Binder edits against a DUF1579 domain-containing protein

The target is a DUF1579 domain-containing protein from Pseudomonadota, possibly a single domain of it.

Target sequence: MNNEPQAEHRWLQRLLGEWVGEGEIPGAPGEAPTTWRSQQTVSKIGELWIRCEARSESPEASIMQITLGYDPAKGRYVGAFAGSMLSGLWVYEGSVGADGRTLTLDTRGPDFDSGRIRDFQDIIELIDDDHHELRSRMLGDDGQWQPVMSVRYRRKK

Starting binder: SKYAELYRFLERLAEKLKRARDGSPEEKRKAVREVYRDIRRFVKENPELGEPVAAMVRQLFGLV

Folding the sequences together gives this model.
């Protein structure tokens, strides 16, 4: 078992810091999107993991947490998403694309009513040292990815 | 509580989408437009809930 930090673990550390986010849910065609502001703190759990924590301006309202690492035995990034208002755990596996800056995390989870399991991706893109983006999408019954939401993050000064 | 309000809101959205599930493509598009407008209104009135709304709304898109 190799537990020495390697390039993939260090790639995740590019996200470390404090961020202001502009969140968005698409609107219907031709209509304005839903928008909100968020904050994200990304910190280390040792050298092998990061913890990304998004919270509202109200400290008691909600906390959304993503924990990410890399498993050399799988050759995959690994992690989980948990939210303070969600009982379900969303488990990730993913990879950084050929551009070296886009981490695509595959996950599966139930729809709201029936519990039918659907495929989702959460995509984290490093734009530059001071900007990253989170995008979420769902695989529809027609085989097309449907955008669900995005958050554009800018590093706090 | 804000959690109870959020859950009731999401249940109402799910019900709108379920009612349109067996409808025409136009009825489905209308329901989706109404849901997006409802989400926008709710988040505007409760901006601290944008993140949890986004996280939970992704589970609604399969109902239509």
């Amino acid at each position: 078992m190799n537990n020495e930090p390697q390039a993939e673990h260090r790639w995740l550390q590019r996200l470390l810091g404090e961020w202001v986010g502009e969140g968005e849910i698409p609107g219907a065609p031709g209509e304005a999107p839903t928008t909100w502001r968020s904050q994200q703190t990304v910190s280390k759990i040792g050298e092998l993991w990061i913890r990304c924590e998004a919270r509202s301006e109200s400290p008691e309202a909600s906390i959304m947490q993503i924990t990410l690492g890399y498993d050399p035995a799988k050759g995959r990034y690994v992690g989980a998403f948990a939210g303070s208002m969600l009982s379900g755990l969303w488990v990730y596996e993913g990879s950084v694309g050929a551009d070296g800056r886009t981490l695509t995390l595959d996950t599966r989870g139930p729809d709201f009513d029936s519990g039918r399991i659907r495929d989702f991706q959460d995509i984290i893109e490093l734009i530059d040292d001071d900007h990253h983006e989170l995008r979420s999408r769902m695989l529809g019954d027609d085989g097309q990815w449907q955008p669900v939401m995005s958050v554009r993050y800018r590093r706090k000064k | 509580s804000k959690y109870a309000e959020l859950y009731r809101f999401l249940e109402r959205l799910a019900e709108k989408l379920k009612r349109a599930r067996d409808g025409s493509p136009e009825e489905k598009r209308k329901a989706v437009r109404e849901v997006y407008r409802d989400i926008r209104r709710f988040v505007k009135e409760n901006p601290e809930l944008g993140e949890p709304v986004a996280a939970m709304v992704r589970q609604l898109f399969g109902l239509v």

All structures and binding effects here are computed estimates that await testing in the laboratory.

1. Q: Binder Glu11, in helix 1, rests against target Phe112. What does p.Glu11Ile do? A: Predicted binding is reduced, so the starting design remains the incumbent. Ile11 makes no lasting target contact, and binder Tyr7 loses its hydrogen bond to the target Met85 backbone. The branched side chain may be too short to reach the ring.

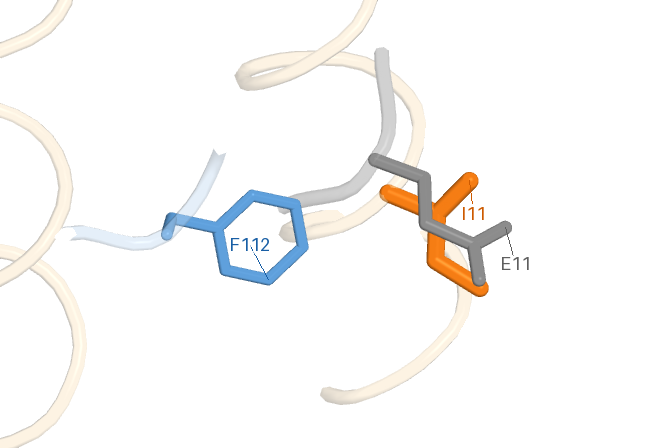
The p.Glu11Ile edit near target Phe112, with the old side chain gray, the new one orange and target residues blue. Dashes in these pictures mark polar contacts in a single prediction; the description keeps to bonds found in a majority of the models.

2. Q: In helix 2, binder Arg40 touches target Ala32 and Thr34, with a backbone hydrogen bond to the latter, while binder Val43 meets target Thr34 and Trp36. How do p.Arg40Leu and p.Val43Thr fare together? A: The pair is computed to be highly unfavorable. The binder cannot be placed reliably, so contacts offer no explanation, and neither edit can be singled out.

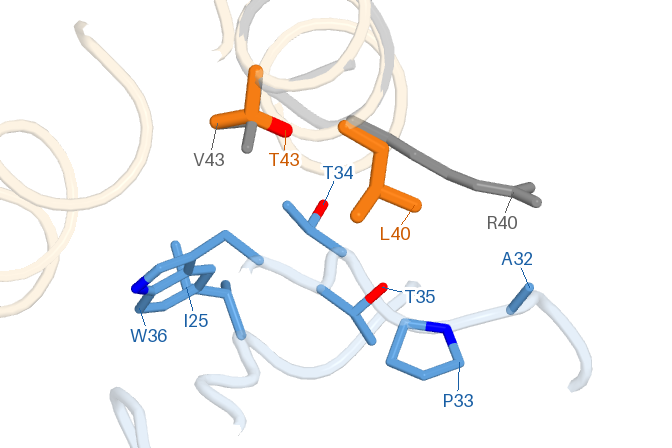
The p.Arg40Leu and p.Val43Thr variant overlaid on the earlier pose, near target Ala32, Thr34 and Trp36.

3. Q: Binder Arg58, in helix 3, forms a salt bridge with target Asp122, hydrogen-bonds to target Ser136 and lies against target Trp90, Phe120 and Val148. What follows from p.Arg58Phe? A: The modelled interaction gets much weaker. The ring keeps only target Phe120 and Val148, probably leaving the nearby acid without a partner.

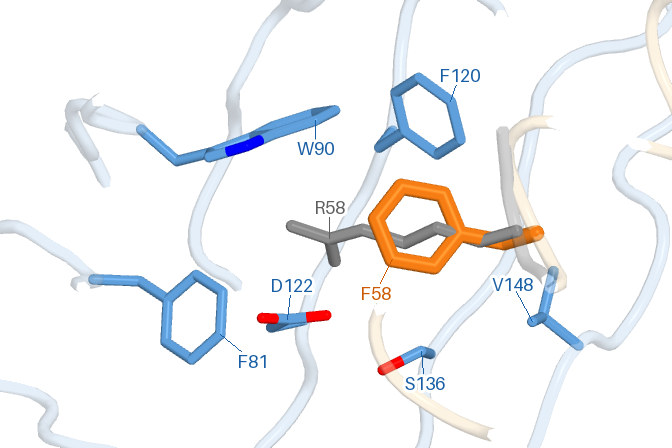
The p.Arg58Phe edit among target Trp90, Phe120, Asp122, Ser136 and Val148.

4. Q: Binder Tyr3, in helix 1, hydrogen-bonds to target Ser84 and touches target Met85, while binder Ile39, in helix 2, meets target Thr34. What about p.Tyr3Phe with p.Ile39Asn? A: Predicted binding is sharply reduced, and no dependable pose emerges. The lost hydroxyl, the lost hydrophobic side chain or both could be responsible.

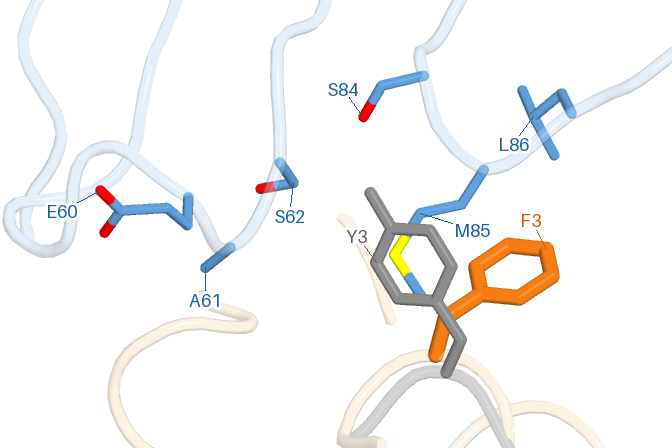
The p.Tyr3Phe edit overlaid on the earlier pose, near target Ser84 and Met85.

5. Q: Binder Tyr36, in helix 2, lies along target Ile25 through Ala28, and binder Arg58 pairs with target Asp122. What comes of p.Tyr36Arg plus p.Arg58Lys? A: Predicted binding is improved, and this design becomes the incumbent. Arg36 follows the target loop from Pro26 to Ala28 and hydrogen-bonds to the Pro26 backbone. Lys58 keeps the salt bridge and target Phe120. Elsewhere, binder Lys2 gains target Glu60, while binder Gln59 loses a hydrogen bond to target Pro110. Arginine may suit the loop's exposed carbonyls, but the two edits cannot be credited separately.

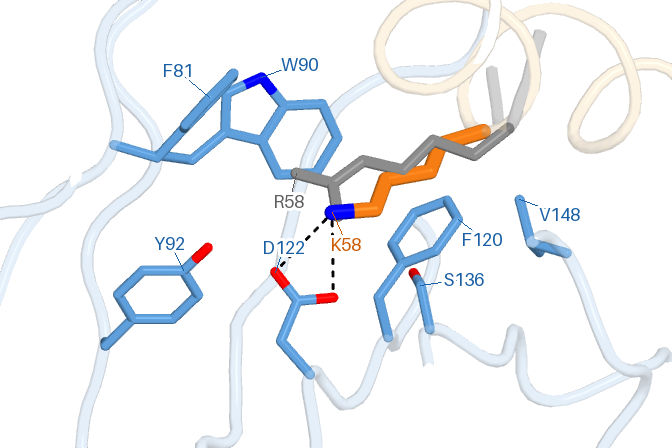
The p.Arg58Lys edit near target Trp90, Phe120, Asp122 and Ser136.

6. Q: Binder Pro47, in helix 3, only grazes target Trp36. How does p.Pro47Lys fare? A: It is predicted to be very harmful, leaving the binder's placement uncertain. So faint a contact does not explain this; proline may instead help shape the start of the helix.

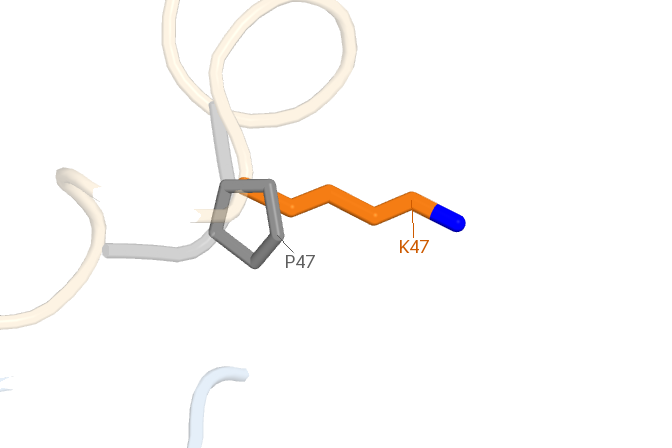
The p.Pro47Lys edit, with no target residue near enough to draw.

7. Q: Binder Gly62, near the end of helix 3, makes backbone hydrogen bonds to target Arg116 and Arg118. What does p.Gly62Ala do? A: The modelled interaction gets much stronger, and the edit joins the incumbent. Ala62 nestles against target Asp111 and Arg118 and keeps the backbone bond to the latter. Binder Gln59 regains its bond to target Pro110, though binder Lys2 loses its bond to target Glu60. The methyl group likely fills a small gap and steadies the helix.

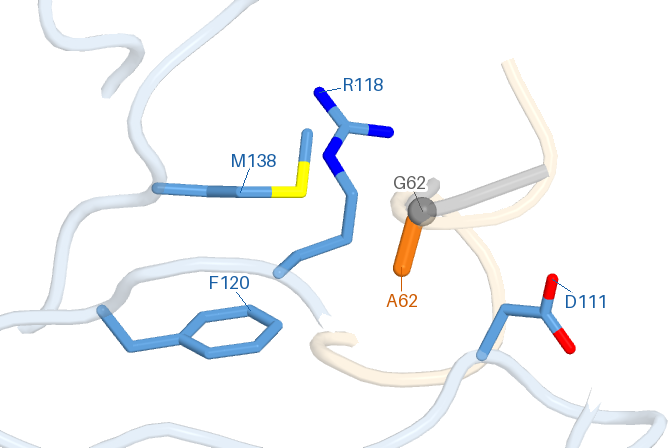
The p.Gly62Ala edit among target Asp111, Arg118, Phe120 and Met138.

8. Q: Binder Leu10, in helix 1, leans on target Phe112. What is the effect of p.Leu10Trp? A: It is computed to be unfavorable. Trp10 finds no stable target contact, and binder Glu11 and Ala14 also lose target Phe112, despite some gains along helix 3. The large ring may push helix 1 away from that loop.

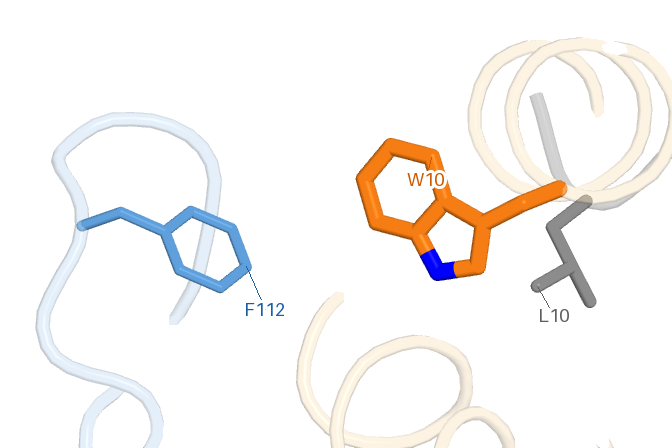
The p.Leu10Trp edit near target Phe112.

9. Q: Binder Glu51, in helix 3, hydrogen-bonds to target Trp36 and Ser38 and touches target Met64. What happens with p.Glu51Ser? A: Predicted binding is greatly reduced. Ser51 retains only the bond to target Trp36. Serine seems too short to span these strand residues as glutamate does.

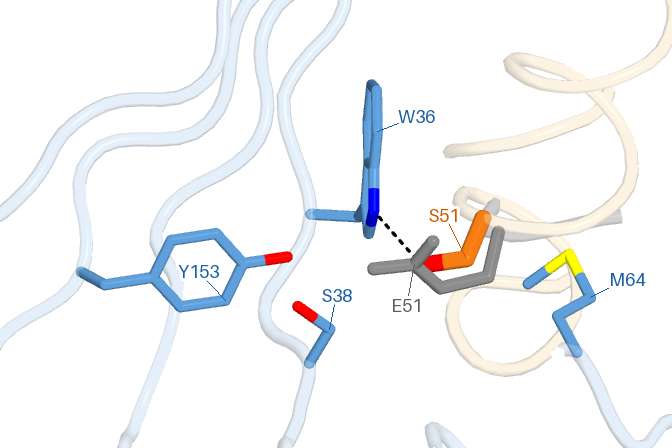
The p.Glu51Ser edit near target Trp36, Ser38 and Met64.

10. Q: In helix 3, binder Gln59 touches target Trp90, Asp111 and Phe112 and hydrogen-bonds to the backbones of target Pro110 and Phe112. Binder Leu60 just brushes that Phe112. How do p.Gln59Tyr and p.Leu60Ile fare? A: Together they are predicted to be harmful. Tyr59 adds contacts with target Leu86 and Pro110 and bonds to target Trp90, while Ile60 settles against target Phe112. The hydrogen bond to target Pro110 disappears, which may matter, although either edit could carry the cost.

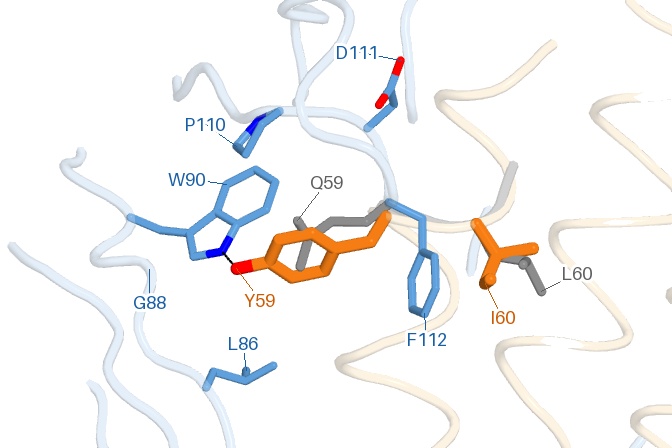
The p.Gln59Tyr and p.Leu60Ile edits near target Leu86, Trp90, Pro110 and Phe112.

11. Q: Binder Lys58 touches target Phe120 and pairs with target Asp122. What does p.Lys58Pro do? A: The modelled interaction gets far weaker. Pro58 meets target Phe120 and Val148, but the salt bridge is gone. Besides removing the charge, proline probably strains helix 3.

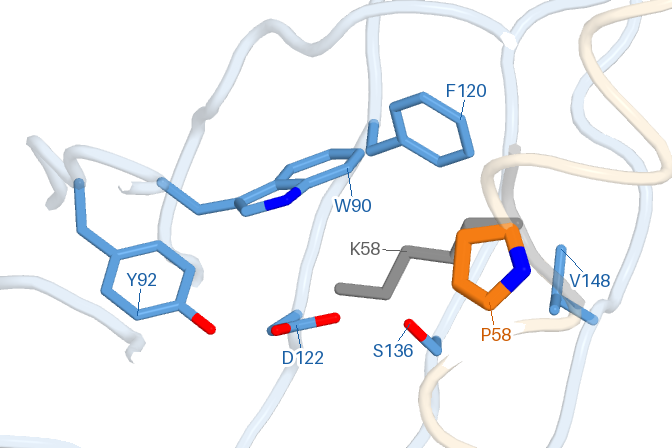
The p.Lys58Pro edit near target Phe120, Asp122 and Val148.

12. Q: Binder Arg40 touches target Ala32 and hydrogen-bonds to target Pro33 and Thr34, while binder Ala62 sits against target Asp111 and Arg118. What about p.Arg40Ser with p.Ala62Phe? A: The combination is computed to be strongly unfavorable. Ser40 hardly reaches target Thr34. Phe62 extends to target Phe120 and Met138 but loses the backbone bond to target Arg118, and neighboring binder Leu63 loses its contacts. Lost reach at 40 and crowding at 62 are both plausible causes.

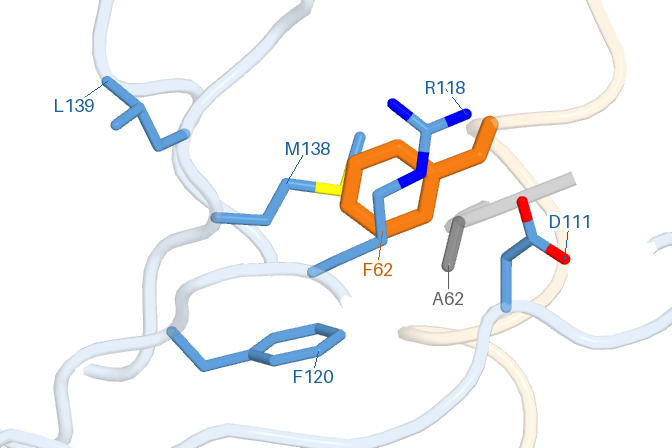
The p.Ala62Phe edit among target Asp111, Arg118, Phe120 and Met138.

13. Q: Binder Phe61, in helix 3, lightly touches target Arg118 and Met138. What follows from p.Phe61Tyr? A: Predicted binding is reduced. Tyr61 lies against target Met138 and Val148, and binder Arg36 shifts its hydrogen bond from target Pro26 to Gly27. The contacts give no clear cause, though the hydroxyl may sit poorly among these nonpolar side chains.

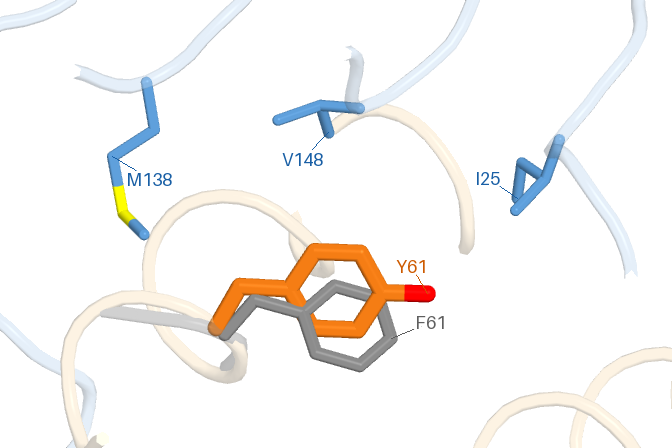
The p.Phe61Tyr edit near target Ile25, Met138 and Val148.

14. Q: The incumbent's Lys58 lies beside target Phe120 and forms a salt bridge with target Asp122. How does p.Lys58Gln fare? A: It is predicted to be severely harmful, and no trustworthy pose results. Glutamine is polar and suits a helix but is neutral, suggesting that this site needs the positive charge itself.

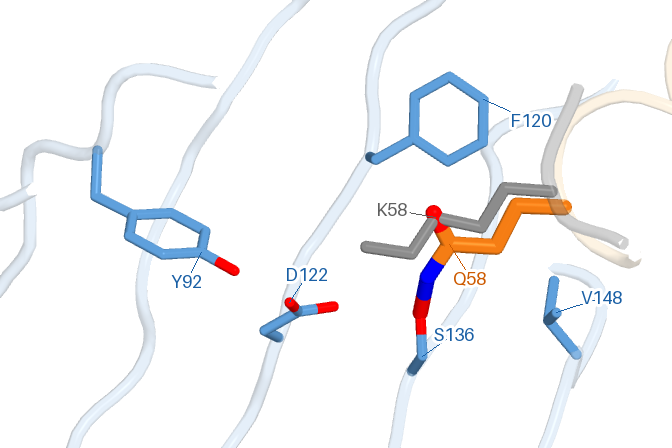
The p.Lys58Gln edit near target Phe120, Asp122 and Ser136.

15. Q: Binder Gln59 reaches target Trp90 and the target loop from Pro110 to Phe112. What does p.Gln59Ser do? A: The modelled interaction gets much weaker. Ser59 holds only target Phe112, including the bond between their backbones. It is probably too short to reach target Trp90 or bond to target Pro110.

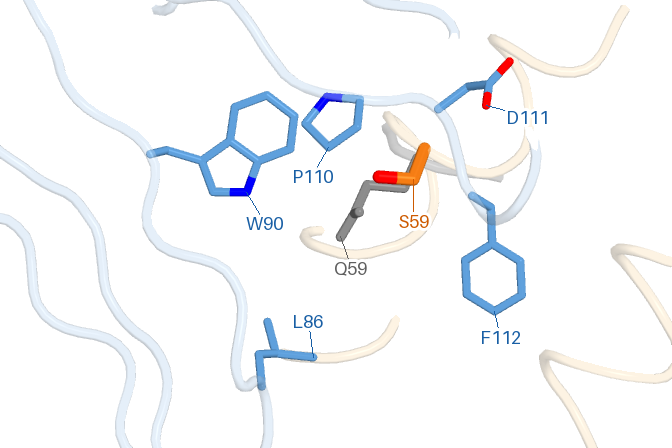
The p.Gln59Ser edit near target Trp90, Pro110, Asp111 and Phe112.

16. Q: Binder Val57, in helix 3, contacts target Ile25. What is the effect of p.Val57Ile? A: Predicted binding is greatly reduced. Ile57 adds target Val148 and Met149, but helix 2 contacts rearrange: binder Arg33 loses target Ala28 and Pro29, and binder Arg36 trades its bond to target Pro26 for one to target Pro147. The extra carbon may disturb how that loop fits against the binder.

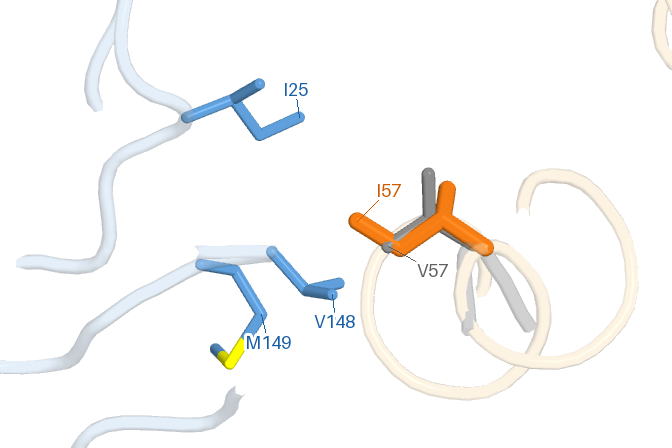
The p.Val57Ile edit near target Ile25, Val148 and Met149.

17. Q: Binder Lys58 pairs with target Asp122, and binder Leu63, at the end of helix 3, touches target Asp111 and Phe112. What comes of p.Lys58Glu plus p.Leu63Phe? A: The pair is computed to be highly unfavorable, with no reliable placement. Glutamate would be expected to repel target Asp122, consistent with the other edits at 58, but the share due to Phe63 is unknown.

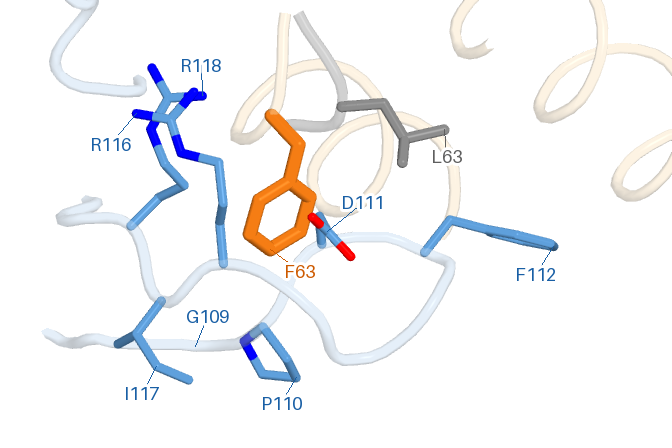
The p.Leu63Phe edit overlaid on the earlier pose, near target Asp111, Phe112 and Arg116.

18. Q: Binder Glu48, early in helix 3, has a backbone hydrogen bond with target Ser56. What does p.Glu48Ala do? A: Predicted binding is essentially unchanged, and the incumbent keeps Glu48. Ala48 makes the same bond, so the acidic side chain appears to add little.

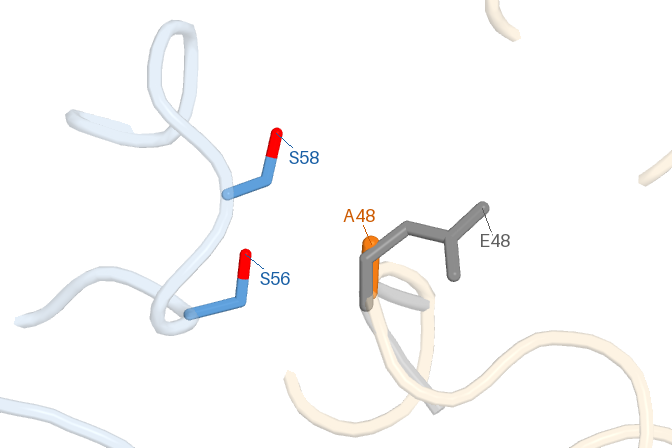
The p.Glu48Ala edit near target Ser56 and Ser58.

19. Q: Binder Ala62 touches target Asp111 and Arg118, with a backbone hydrogen bond to the latter. How does p.Ala62Met fare? A: It is predicted to be very harmful. Met62 also reaches target Trp90, Pro110 and Phe120, but the backbone bond is lost, as are binder Gln59's links to target Trp90 and Pro110. As with phenylalanine, a large side chain here seems to crowd out existing interactions.

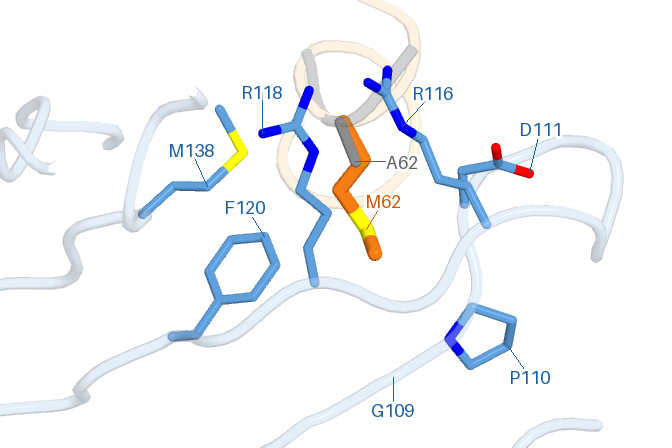
The p.Ala62Met edit among target Pro110, Asp111, Arg118 and Phe120.

The best design is the incumbent from round 7, carrying p.Tyr36Arg, p.Arg58Lys and p.Gly62Ala. Its predicted binding is much improved over the start, and its interface is modelled with confidence.

Final binder: SKYAELYRFLERLAEKLKRARDGSPEEKRKAVREVRRDIRRFVKENPELGEPVAAMVKQLFALV

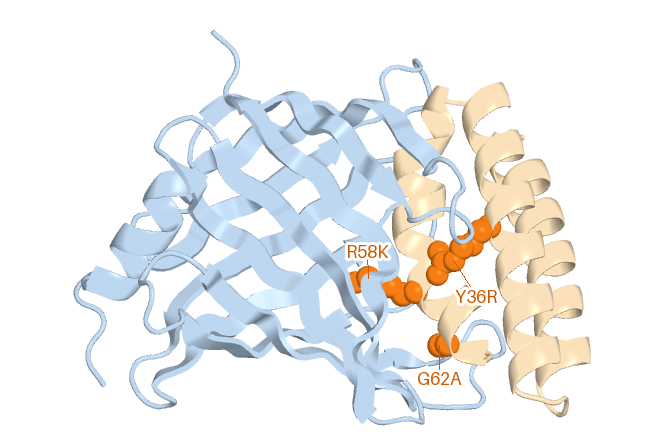
The final complex, with the target pale blue, the binder pale orange and side chains that differ from the start as orange spheres.

The predictions favor a binder anchored through helix 3. Binder position 58 needs a positive side chain, lysine or arginine, facing target Asp122. Position 62 does best with alanine beside target Asp111 and Arg118. Long polar side chains suit positions 51 and 59: glutamate for target Trp36 and Ser38, and glutamine for target Trp90 and the Pro110 backbone. Binder Pro47, Val57 and Phe61 are best retained, while position 48 tolerates alanine.

On the flanks, the models favor binder Leu10 and Glu11 against target Phe112. Binder Arg36 and Arg40 follow the target from Pro26 to Thr34, and binder Tyr3 bonds to target Ser84, although these were only edited in pairs.

The predictions argue against removing the charge at 58, shortening 51 or 59 to serine, and adding bulk at 10, 57 or 62. A larger side chain often touches more of this target yet weakens the modelled interaction, probably by displacing contacts already in place.